A surface made of small side chains, exposed backbone and a few hydrophobic groups poses a problem of chemical balance: a binder must cover the nonpolar patches without leaving buried polar atoms unpaired. The site considered here lies on an actinomycete 3-hydroxyacyl-[acyl-carrier-protein] dehydratase, FabZ, and the binder is a nanobody. All structures and effects on binding come from computation, and none has been tested experimentally.

Target sequence: MMTASAIKATLPHRFPMLLVDRVVELVPGERLTALKAVTCNEPWYRDVPDGAPEDAYGYPPVLLVESWCQAAGVLAAWDTPNPDVLSGQVMLFGGISGVRFHDQVLPGDVLEHRVRLIRALTDTVIFEGETLADGRTVVEIGRVVMATRPASELAAGGPVQAMSAG

Starting nanobody: QVQLQESGGGLVQPGGSLRLSCAASGSLSSISIMGWYRQTPGNQRELVATIHSDGYSLYADSLKGRFTISRENAENTVYLQMNSLKPEDTAIYYCKYSYFGRGGIRESYWGQGTQVTVSS

Folding the sequences together gives this model.
């Protein structure tokens, strides 16, 4: 089991965007199961007024997917087929498809992210999986592509320099 | 900048033991991962074991029970106790140190490697 300290050593995310609380199963090169508790004390609920109906506390779908992707990032950290990865690397989101939302997520739910490795390439990994809450599937994710790239490639291609040529 | 110094490799008979150590120096992080990898000629480096600064450890399945990783944070040193050594454990063993630096960029550093040879 990985707890918060181990997760912070594995992922760069920090408050308020660290959306994985525990890793309960990690089989390198194969699969991972992680947990995220959803509470009333989430920053996204700050403007929900008193007396609002329960569905006003729906966990934002984009953050549900982000939480799952962070869980996938933990699996990716242990699954590189080439450990000679260059210093100065960042993990980039390459794309997502086959996302299907089945149910709303509310405070009191504990999300169970299930992540499976589909394919590992030199600097790219592809995942699939789902998230459950209380035994029910809340989102399915058909494919997520993640890549590692040198941070120098981001700086060299910065939009400001490319856009200022006019 | 992190520098790594490995030691403890050598020649050992099958069934023997070795203890590798790796001392880290330079601009270290309080939240980091240290680990051991190994490489045989013509192959990619493979994971042996990792250990986080909080003590969480992970081993390659085939090596679990024979190898033990440990870490002394005050000395910034990681150890690999290798028991019941077999000829297939013959490899160059590399220490790795990694952490997330400024801007969420993963910084990774490797030692020069230490040779472990298991033969009669």
């Amino acid at each position: 089991m990985m707890t918060a300290s181990a997760i912070k050593a594995t992922l760069p995310h920090r408050f308020p965007m660290l959306l994985v609380d525990r890793v309960v199963e990690l089989v390198p090169g194969e699969r991972l199961t992680a947990l995220k508790a959803v509470t009333c004390n989430e920053p996204w609920y700050r403007d929900v007024p008193d007396g609002a109906p329960e569905d006003a506390y729906g966990y934002p779908p984009v953050l549900l997917v982000e939480s799952w992707c962070q869980a996938a990032g933990v699996l990716a950290a242990w699954d590189t087929p080439n450990p000679d990865v260059l210093s100065g690397q960042v993990m980039l989101f390459g794309g997502i498809s086959g996302v299907r939302f089945h149910d709303q997520v509310l405070p009191g739910d504990v999300l169970e992210h299930r992540v499976r490795l589909i394919r590992a390439l030199t600097d790219t990994v592809i995942f699939e999986g789902e998230t459950l809450a209380d035994g029910r599937t809340v989102v399915e994710i058909g494919r997520v592509v993640m890549a590692t790239r040198p941070a120098s490639e981001l700086a060299a291609g910065g939009p400001v320099q490319a856009m200022s040529a006019g | 900048q992190v520098q790594l110094q490995e030691s403890g490799g050598g020649l050992v008979q099958p069934g023997g033991s070795l203890r590798l150590s790796c001392a880290a120096s330079g601009s270290l992080s309080s939240i980091s991962i240290m680990g051991w990898y190994r490489q045989t000629p013509g192959n990619q480096r493979e994971l042996v074991a990792t250990i986080h600064s909080d003590g969480y450890s992970l081993y390659a399945d085939s090596l679990k029970g024979r190898f033990t990783i440990s870490r002394e944070n005050a000395e910034n040193t990681v150890y690999l106790q290798m028991n019941s050594l077999k000829p297939e454990d013959t490899a160059i063993y590399y220490c790795k140190y990694s952490y997330f630096g400024r801007g969420g960029i993963r910084e990774s550093y490797w030692g020069q490697g230490t040779q472990v040879t298991v033969s009669s």

Numbering is sequential along each chain and follows no antibody scheme. In the starting model, the nanobody's CDR2 meets the target's N-terminal helix around A6, along with P28 and W78. CDR3 reaches target residues A9 to P12 and S87 to V90, while the framework rests on target P83. Each variant is built on and compared with the template, meaning the best design so far.

The first variant is D54->L, in CDR2. The aspartate lies against target S5 and A6 and hydrogen-bonds to the A6 backbone. Predicted engagement of the target wanes, and the model cannot place the variant reliably. Leucine offers no side-chain hydrogen bond, and in this template its branched hydrocarbon may be a poor substitute beside the helix.

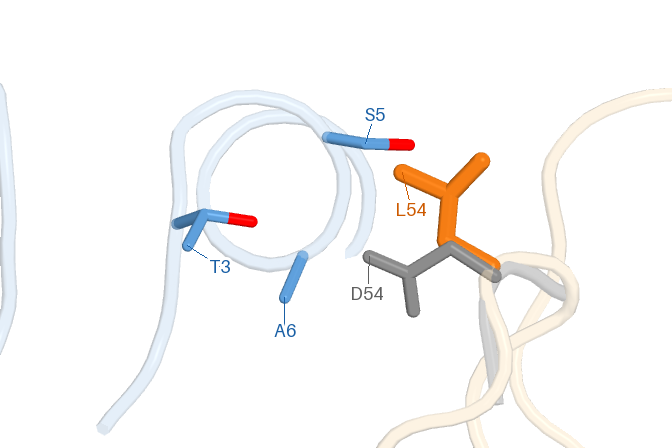
D54->L, overlaid on the template's pose near target S5 and A6, with the old side chain gray, the new one orange and target residues blue. Throughout, dashed lines are the polar contacts of just the one model drawn; the discussion ignores those that don't recur across predictions.

F100->Q replaces a CDR3 ring that covers target A9, T10, L11 and P12. As a result, predicted affinity is lost, and no dependable binding mode emerges. The starting interface may rely on the nonpolar area that the ring buries.

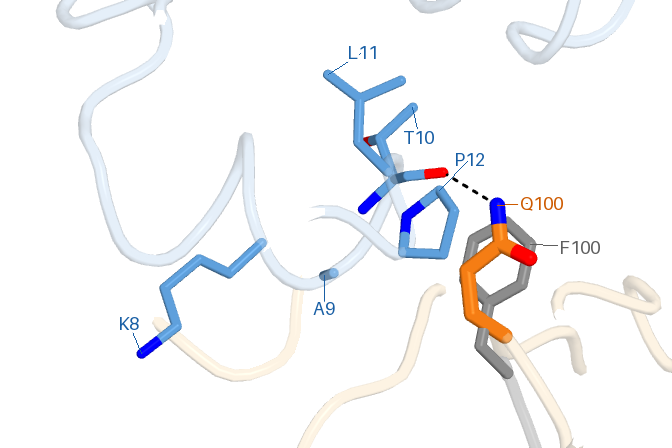
F100->Q beside target A9, T10, L11 and P12.

H52->F alters a CDR2 histidine that touches target A6 and W78 and hydrogen-bonds to the A6 backbone. The mutation is computed to be unfavorable, and the variant's placement is uncertain. Phenylalanine remains aromatic but cannot form that bond, a loss the starting design may be unable to absorb.

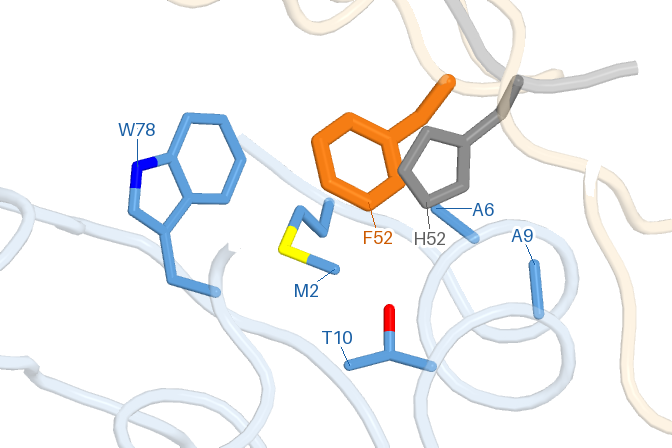
H52->F with target A6, A9 and W78.

E107->Y changes a CDR3 glutamate that only grazes target S87. It yields a binder predicted to grip the target far more firmly, and this becomes the template. The tyrosine lies against target S87 and G88, probably because a flat ring can cover a loop with so little side-chain bulk. Elsewhere, nanobody L47 gains contact with target P28, and L58 with L26. Nanobody I31 leaves target K8, Y37 leaves P83, and R106 gives up its backbone pairing with G88, so the benefit may involve a wider resettling.

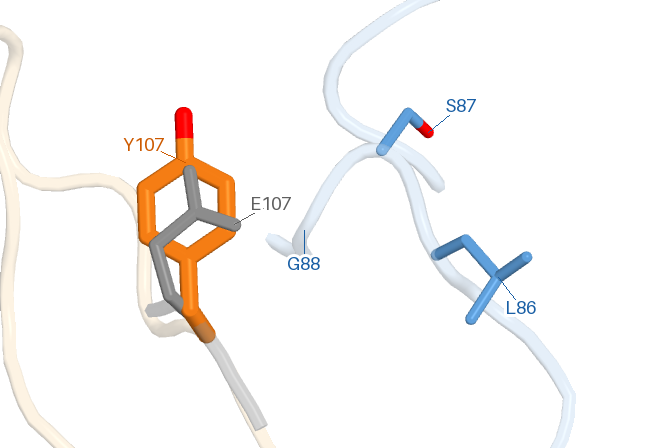
E107->Y at the target loop of L86, S87 and G88.

The next variant is H52->F/D54->M/F100->Q. In the template, H52 touches target A6 and A9, D54 touches S5 and A6, and both hydrogen-bond to the A6 backbone, while F100 covers A9 through P12. Modeled engagement intensifies, and all three mutations are carried forward. F52 contacts target M2, A6, A9 and W78, and M54 lies along S5 and A6. Q100 retains only L11 and P12, while nanobody R106 gains a hydrogen bond to the target A9 backbone.

Nonpolar packing may now compensate for the bonds lost at A6, although this variant cannot apportion credit. H52->F and F100->Q each lower predicted binding in the starting design, so their effects appear to depend on Y107, on the accompanying mutations, or on both.

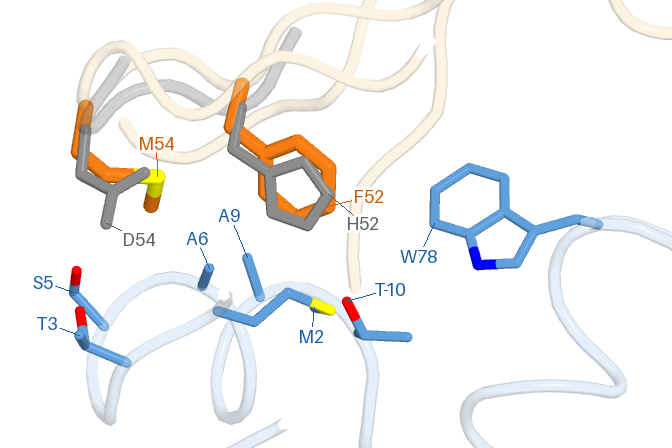
H52->F and D54->M near target M2, S5, A6, A9 and W78.

G103->R adds a long, charged side chain in CDR3, where the glycine only brushes target V90 and Q161. Predicted affinity is neither appreciably gained nor lost, and the template keeps glycine. The arginine merely skims target V160, which suggests a peripheral position.

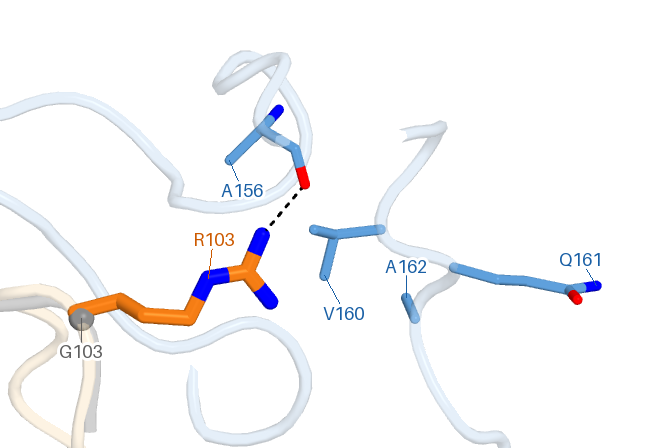
G103->R near target V160 and Q161.

Y107->F removes the hydroxyl from the nanobody ring lying on target S87 and G88. The computed effect is essentially neutral, and tyrosine is retained. Phenylalanine makes the same contacts, implying that the ring matters more than its hydroxyl.

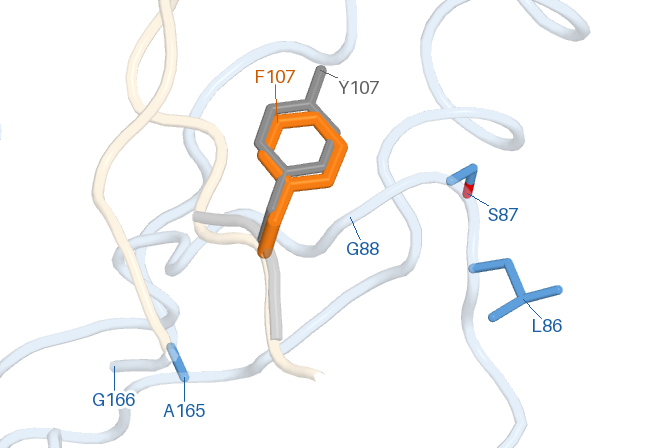
Y107->F beside target S87 and G88.

R106->L replaces a CDR3 arginine that hydrogen-bonds to the backbone of target A9 and T10 and pairs its own main chain with that of Q89. The resulting binder is expected to grip much less firmly than the template, which stands. No credible pose is found. Leucine could in principle preserve the main-chain pairing, so the likelier loss is the guanidinium group, which suits backbone carbonyls at the end of a helix.

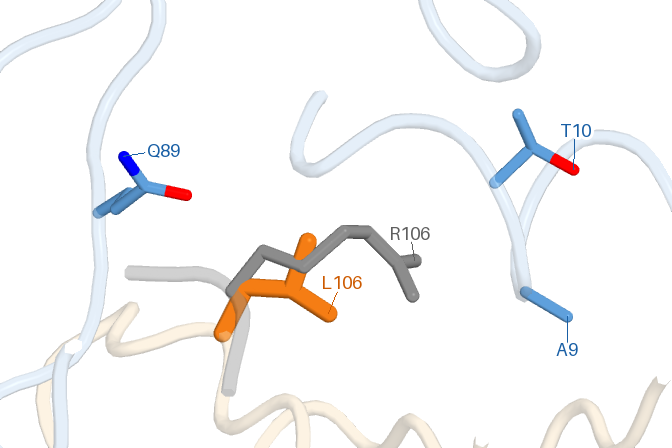
R106->L, overlaid on the template's pose, with target A9, T10 and Q89.

T50->V exchanges a hydroxyl for a methyl group in a CDR2 residue that rests against target W78. Predicted engagement strengthens, and V50 joins the template. The contact partner is still W78. Since the two side chains are nearly the same shape, the gain plausibly comes from presenting a wholly nonpolar surface to the indole.

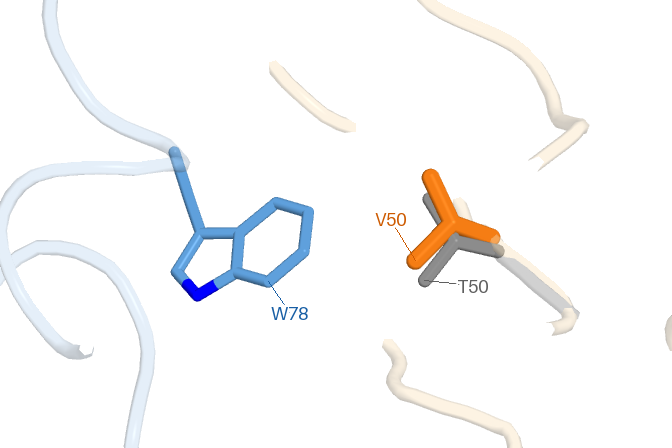
T50->V against target W78.

L58->W enlarges a CDR2 side chain that sits among target L26, P28 and W78. A large amount of predicted affinity is lost. The tryptophan keeps P28 and W78 but no longer reaches L26, while nanobody I33 parts from target W78 and Y107 from S87. The bulky ring probably fits poorly and displaces the binder enough to disturb distant contacts.

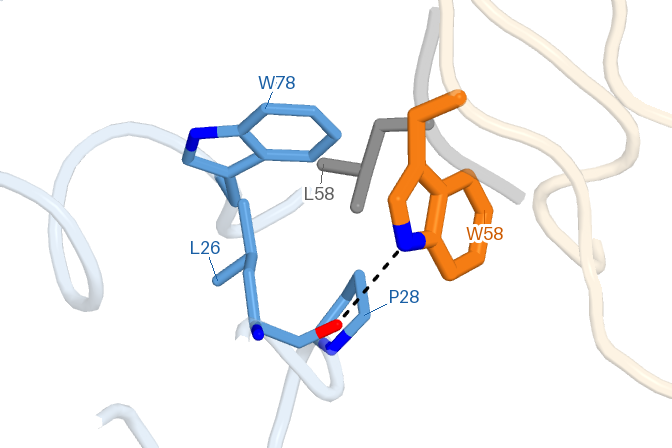
L58->W among target L26, P28 and W78.

Y56->L/L58->V/I105->G shrinks side chains in two loops. In CDR2, Y56 covers target M1, M2 and A6, and L58 contacts L26, P28 and W78. In CDR3, I105 touches target G88, V90 and A151. The combination is predicted to be strongly unfavorable and leaves the binding mode undetermined. Reduced packing across several patches is a reasonable explanation, but no single mutation can be blamed.

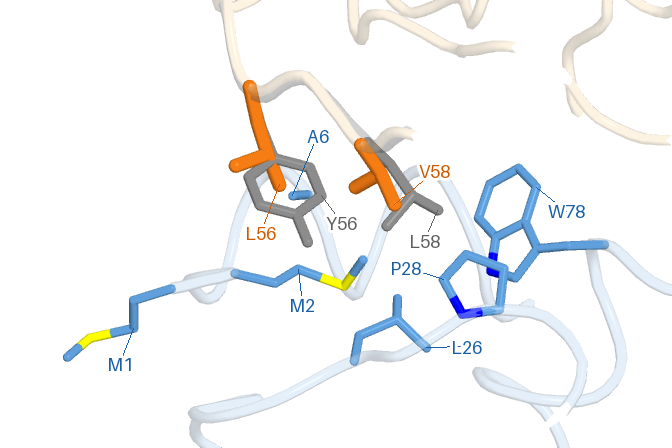
Y56->L and L58->V, overlaid on the template's pose, with target M1, M2, A6, L26, P28 and W78.

R106->L is next applied to the template containing V50, where the arginine still bonds to the backbone of target A9, T10 and Q89. The modeled grip is again far weaker, with no trustworthy pose. The change beside target W78 does not seem to relieve the dependence on this polar anchor.

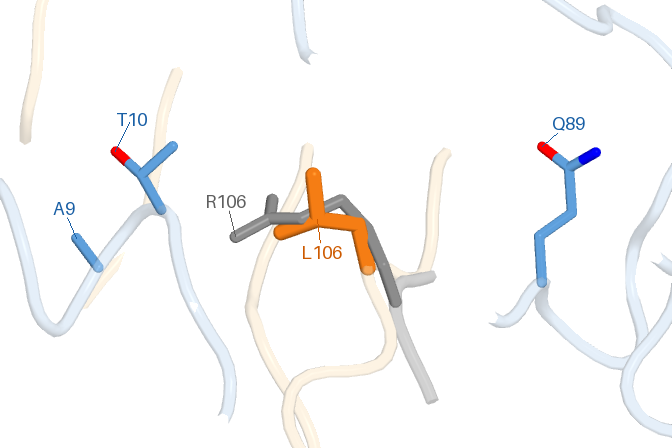
R106->L, laid onto the template's pose beside target A9, T10 and Q89.

F52->M/R106->L/Y107->Q replaces the nanobody ring on target A6, A9 and W78, the arginine bonded to A9, T10 and Q89, and the ring on S87 and G88. Computed engagement falls sharply, and the variant cannot be positioned with confidence. R106->L alone has a similar effect, so little can be inferred about the other two mutations.

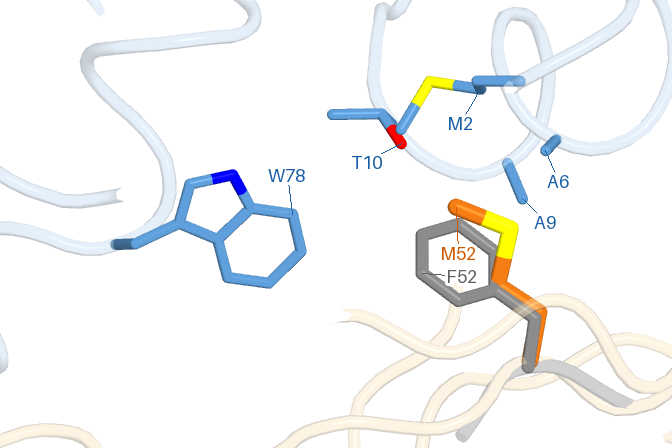
F52->M, overlaid on the template's pose, near target A6, A9 and W78.

L58->Q puts an amide in place of the leucine that contacts target L26, P28 and W78. Predicted affinity drops greatly as a result. The glutamine still touches L26 and W78 and even hydrogen-bonds to the L26 backbone, but the P28 contact disappears, as does that between nanobody I33 and target W78. The new bond apparently does not repay the loss of a well-fitted hydrophobic group.

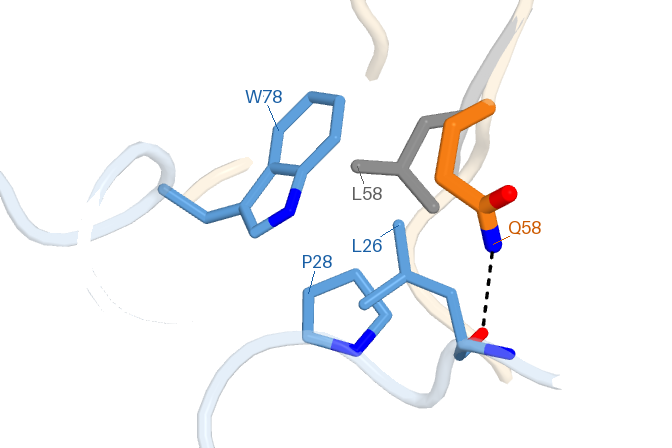
L58->Q with target L26, P28 and W78.

Q100->F restores the original CDR3 residue where glutamine now touches target L11 and P12. The reversion is computed to be highly unfavorable. The ring regains target A9 and T10, but nanobody R106 loses its hydrogen bond to the A9 backbone. In this template, glutamine may leave the arginine room that phenylalanine takes up. The preference is the opposite of that in the starting design, and it shows that broader contact need not improve predicted binding.

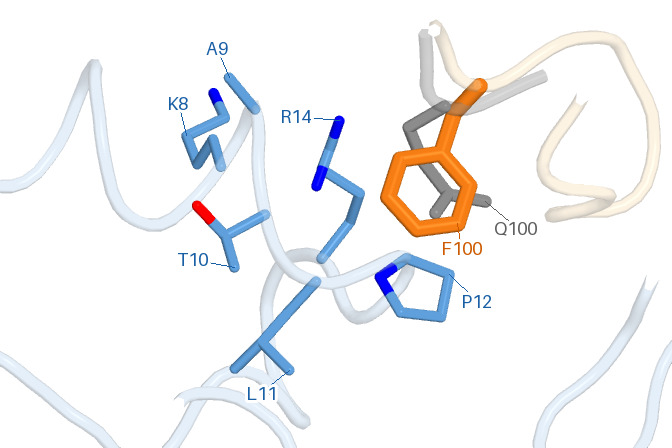
Q100->F beside target A9, T10, L11 and P12.

L58->K introduces a positive charge where the leucine meets target L26, P28 and W78. It yields a binder predicted to hold the target far less firmly, and no reliable pose is obtained. Burying an ammonium group here is probably costly. Together with the tryptophan and glutamine variants, this suggests that the patch selects for both moderate size and nonpolar character.

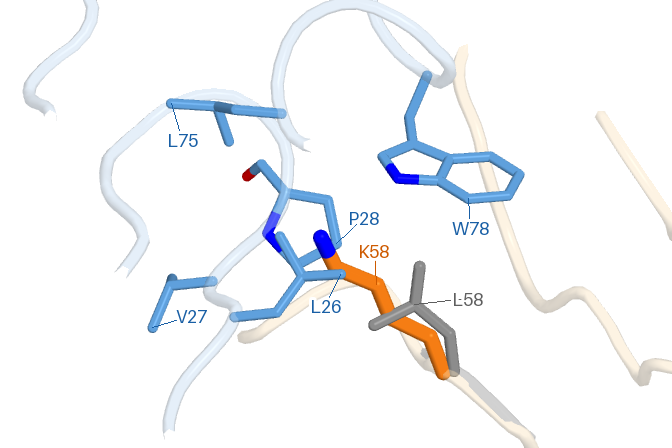
L58->K, overlaid on the template's pose, among target L26, P28 and W78.

V50->A shortens the CDR2 side chain resting on target W78. Predicted engagement wanes, and valine stays. Alanine still touches W78 but presumably covers less of it. Valine thus appears to combine the bulk that alanine lacks with a more hydrophobic surface than threonine offers.

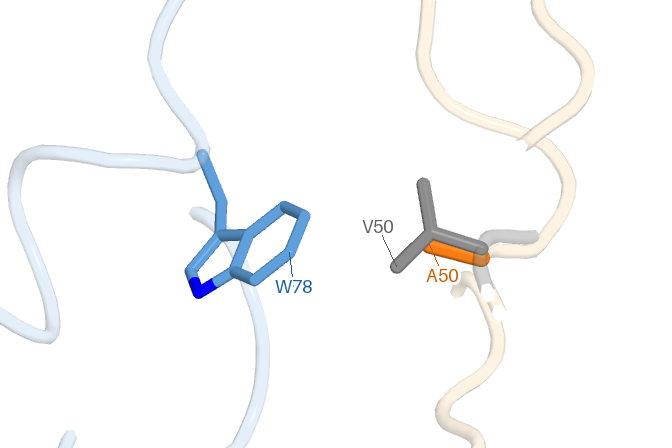
V50->A against target W78.

The best design overall is T50->V/H52->F/D54->M/F100->Q/E107->Y. It is predicted to bind far better than the starting nanobody, and its interface is modeled with confidence.

Final nanobody: QVQLQESGGGLVQPGGSLRLSCAASGSLSSISIMGWYRQTPGNQRELVAVIFSMGYSLYADSLKGRFTISRENAENTVYLQMNSLKPEDTAIYYCKYSYQGRGGIRYSYWGQGTQVTVSS

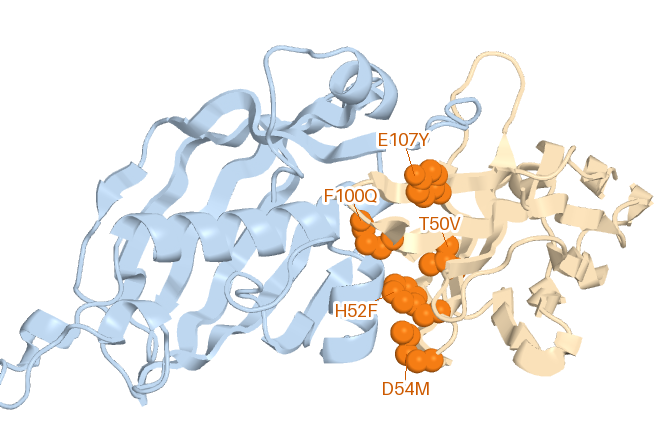
The final complex, with the target pale blue, the nanobody pale orange and the side chains that differ from the start as orange spheres.

For this target, the predictions favor a close-fitting nonpolar surface around W78 and a polar anchor at the end of the N-terminal helix. On the nonpolar side, they favor valine at nanobody position 50 and leucine at 58, which also covers target L26 and P28. F52 and M54 lie along the helix, though their support comes only from a combined variant. Y56 and I105 pack against the target's N-terminus and its V90 region, respectively, but neither is varied alone.

In CDR3, the predictions favor arginine at 106 to bond with the backbone of target A9 and T10. They also favor an aromatic ring at 107, either tyrosine or phenylalanine, over target S87 and G88, and glutamine at 100 once the other mutations are present. Position 103 appears to contribute little. The models argue against replacing R106 with a hydrocarbon, placing bulky, polar or charged groups at 58, trimming V50, or returning a ring to position 100 in the final design.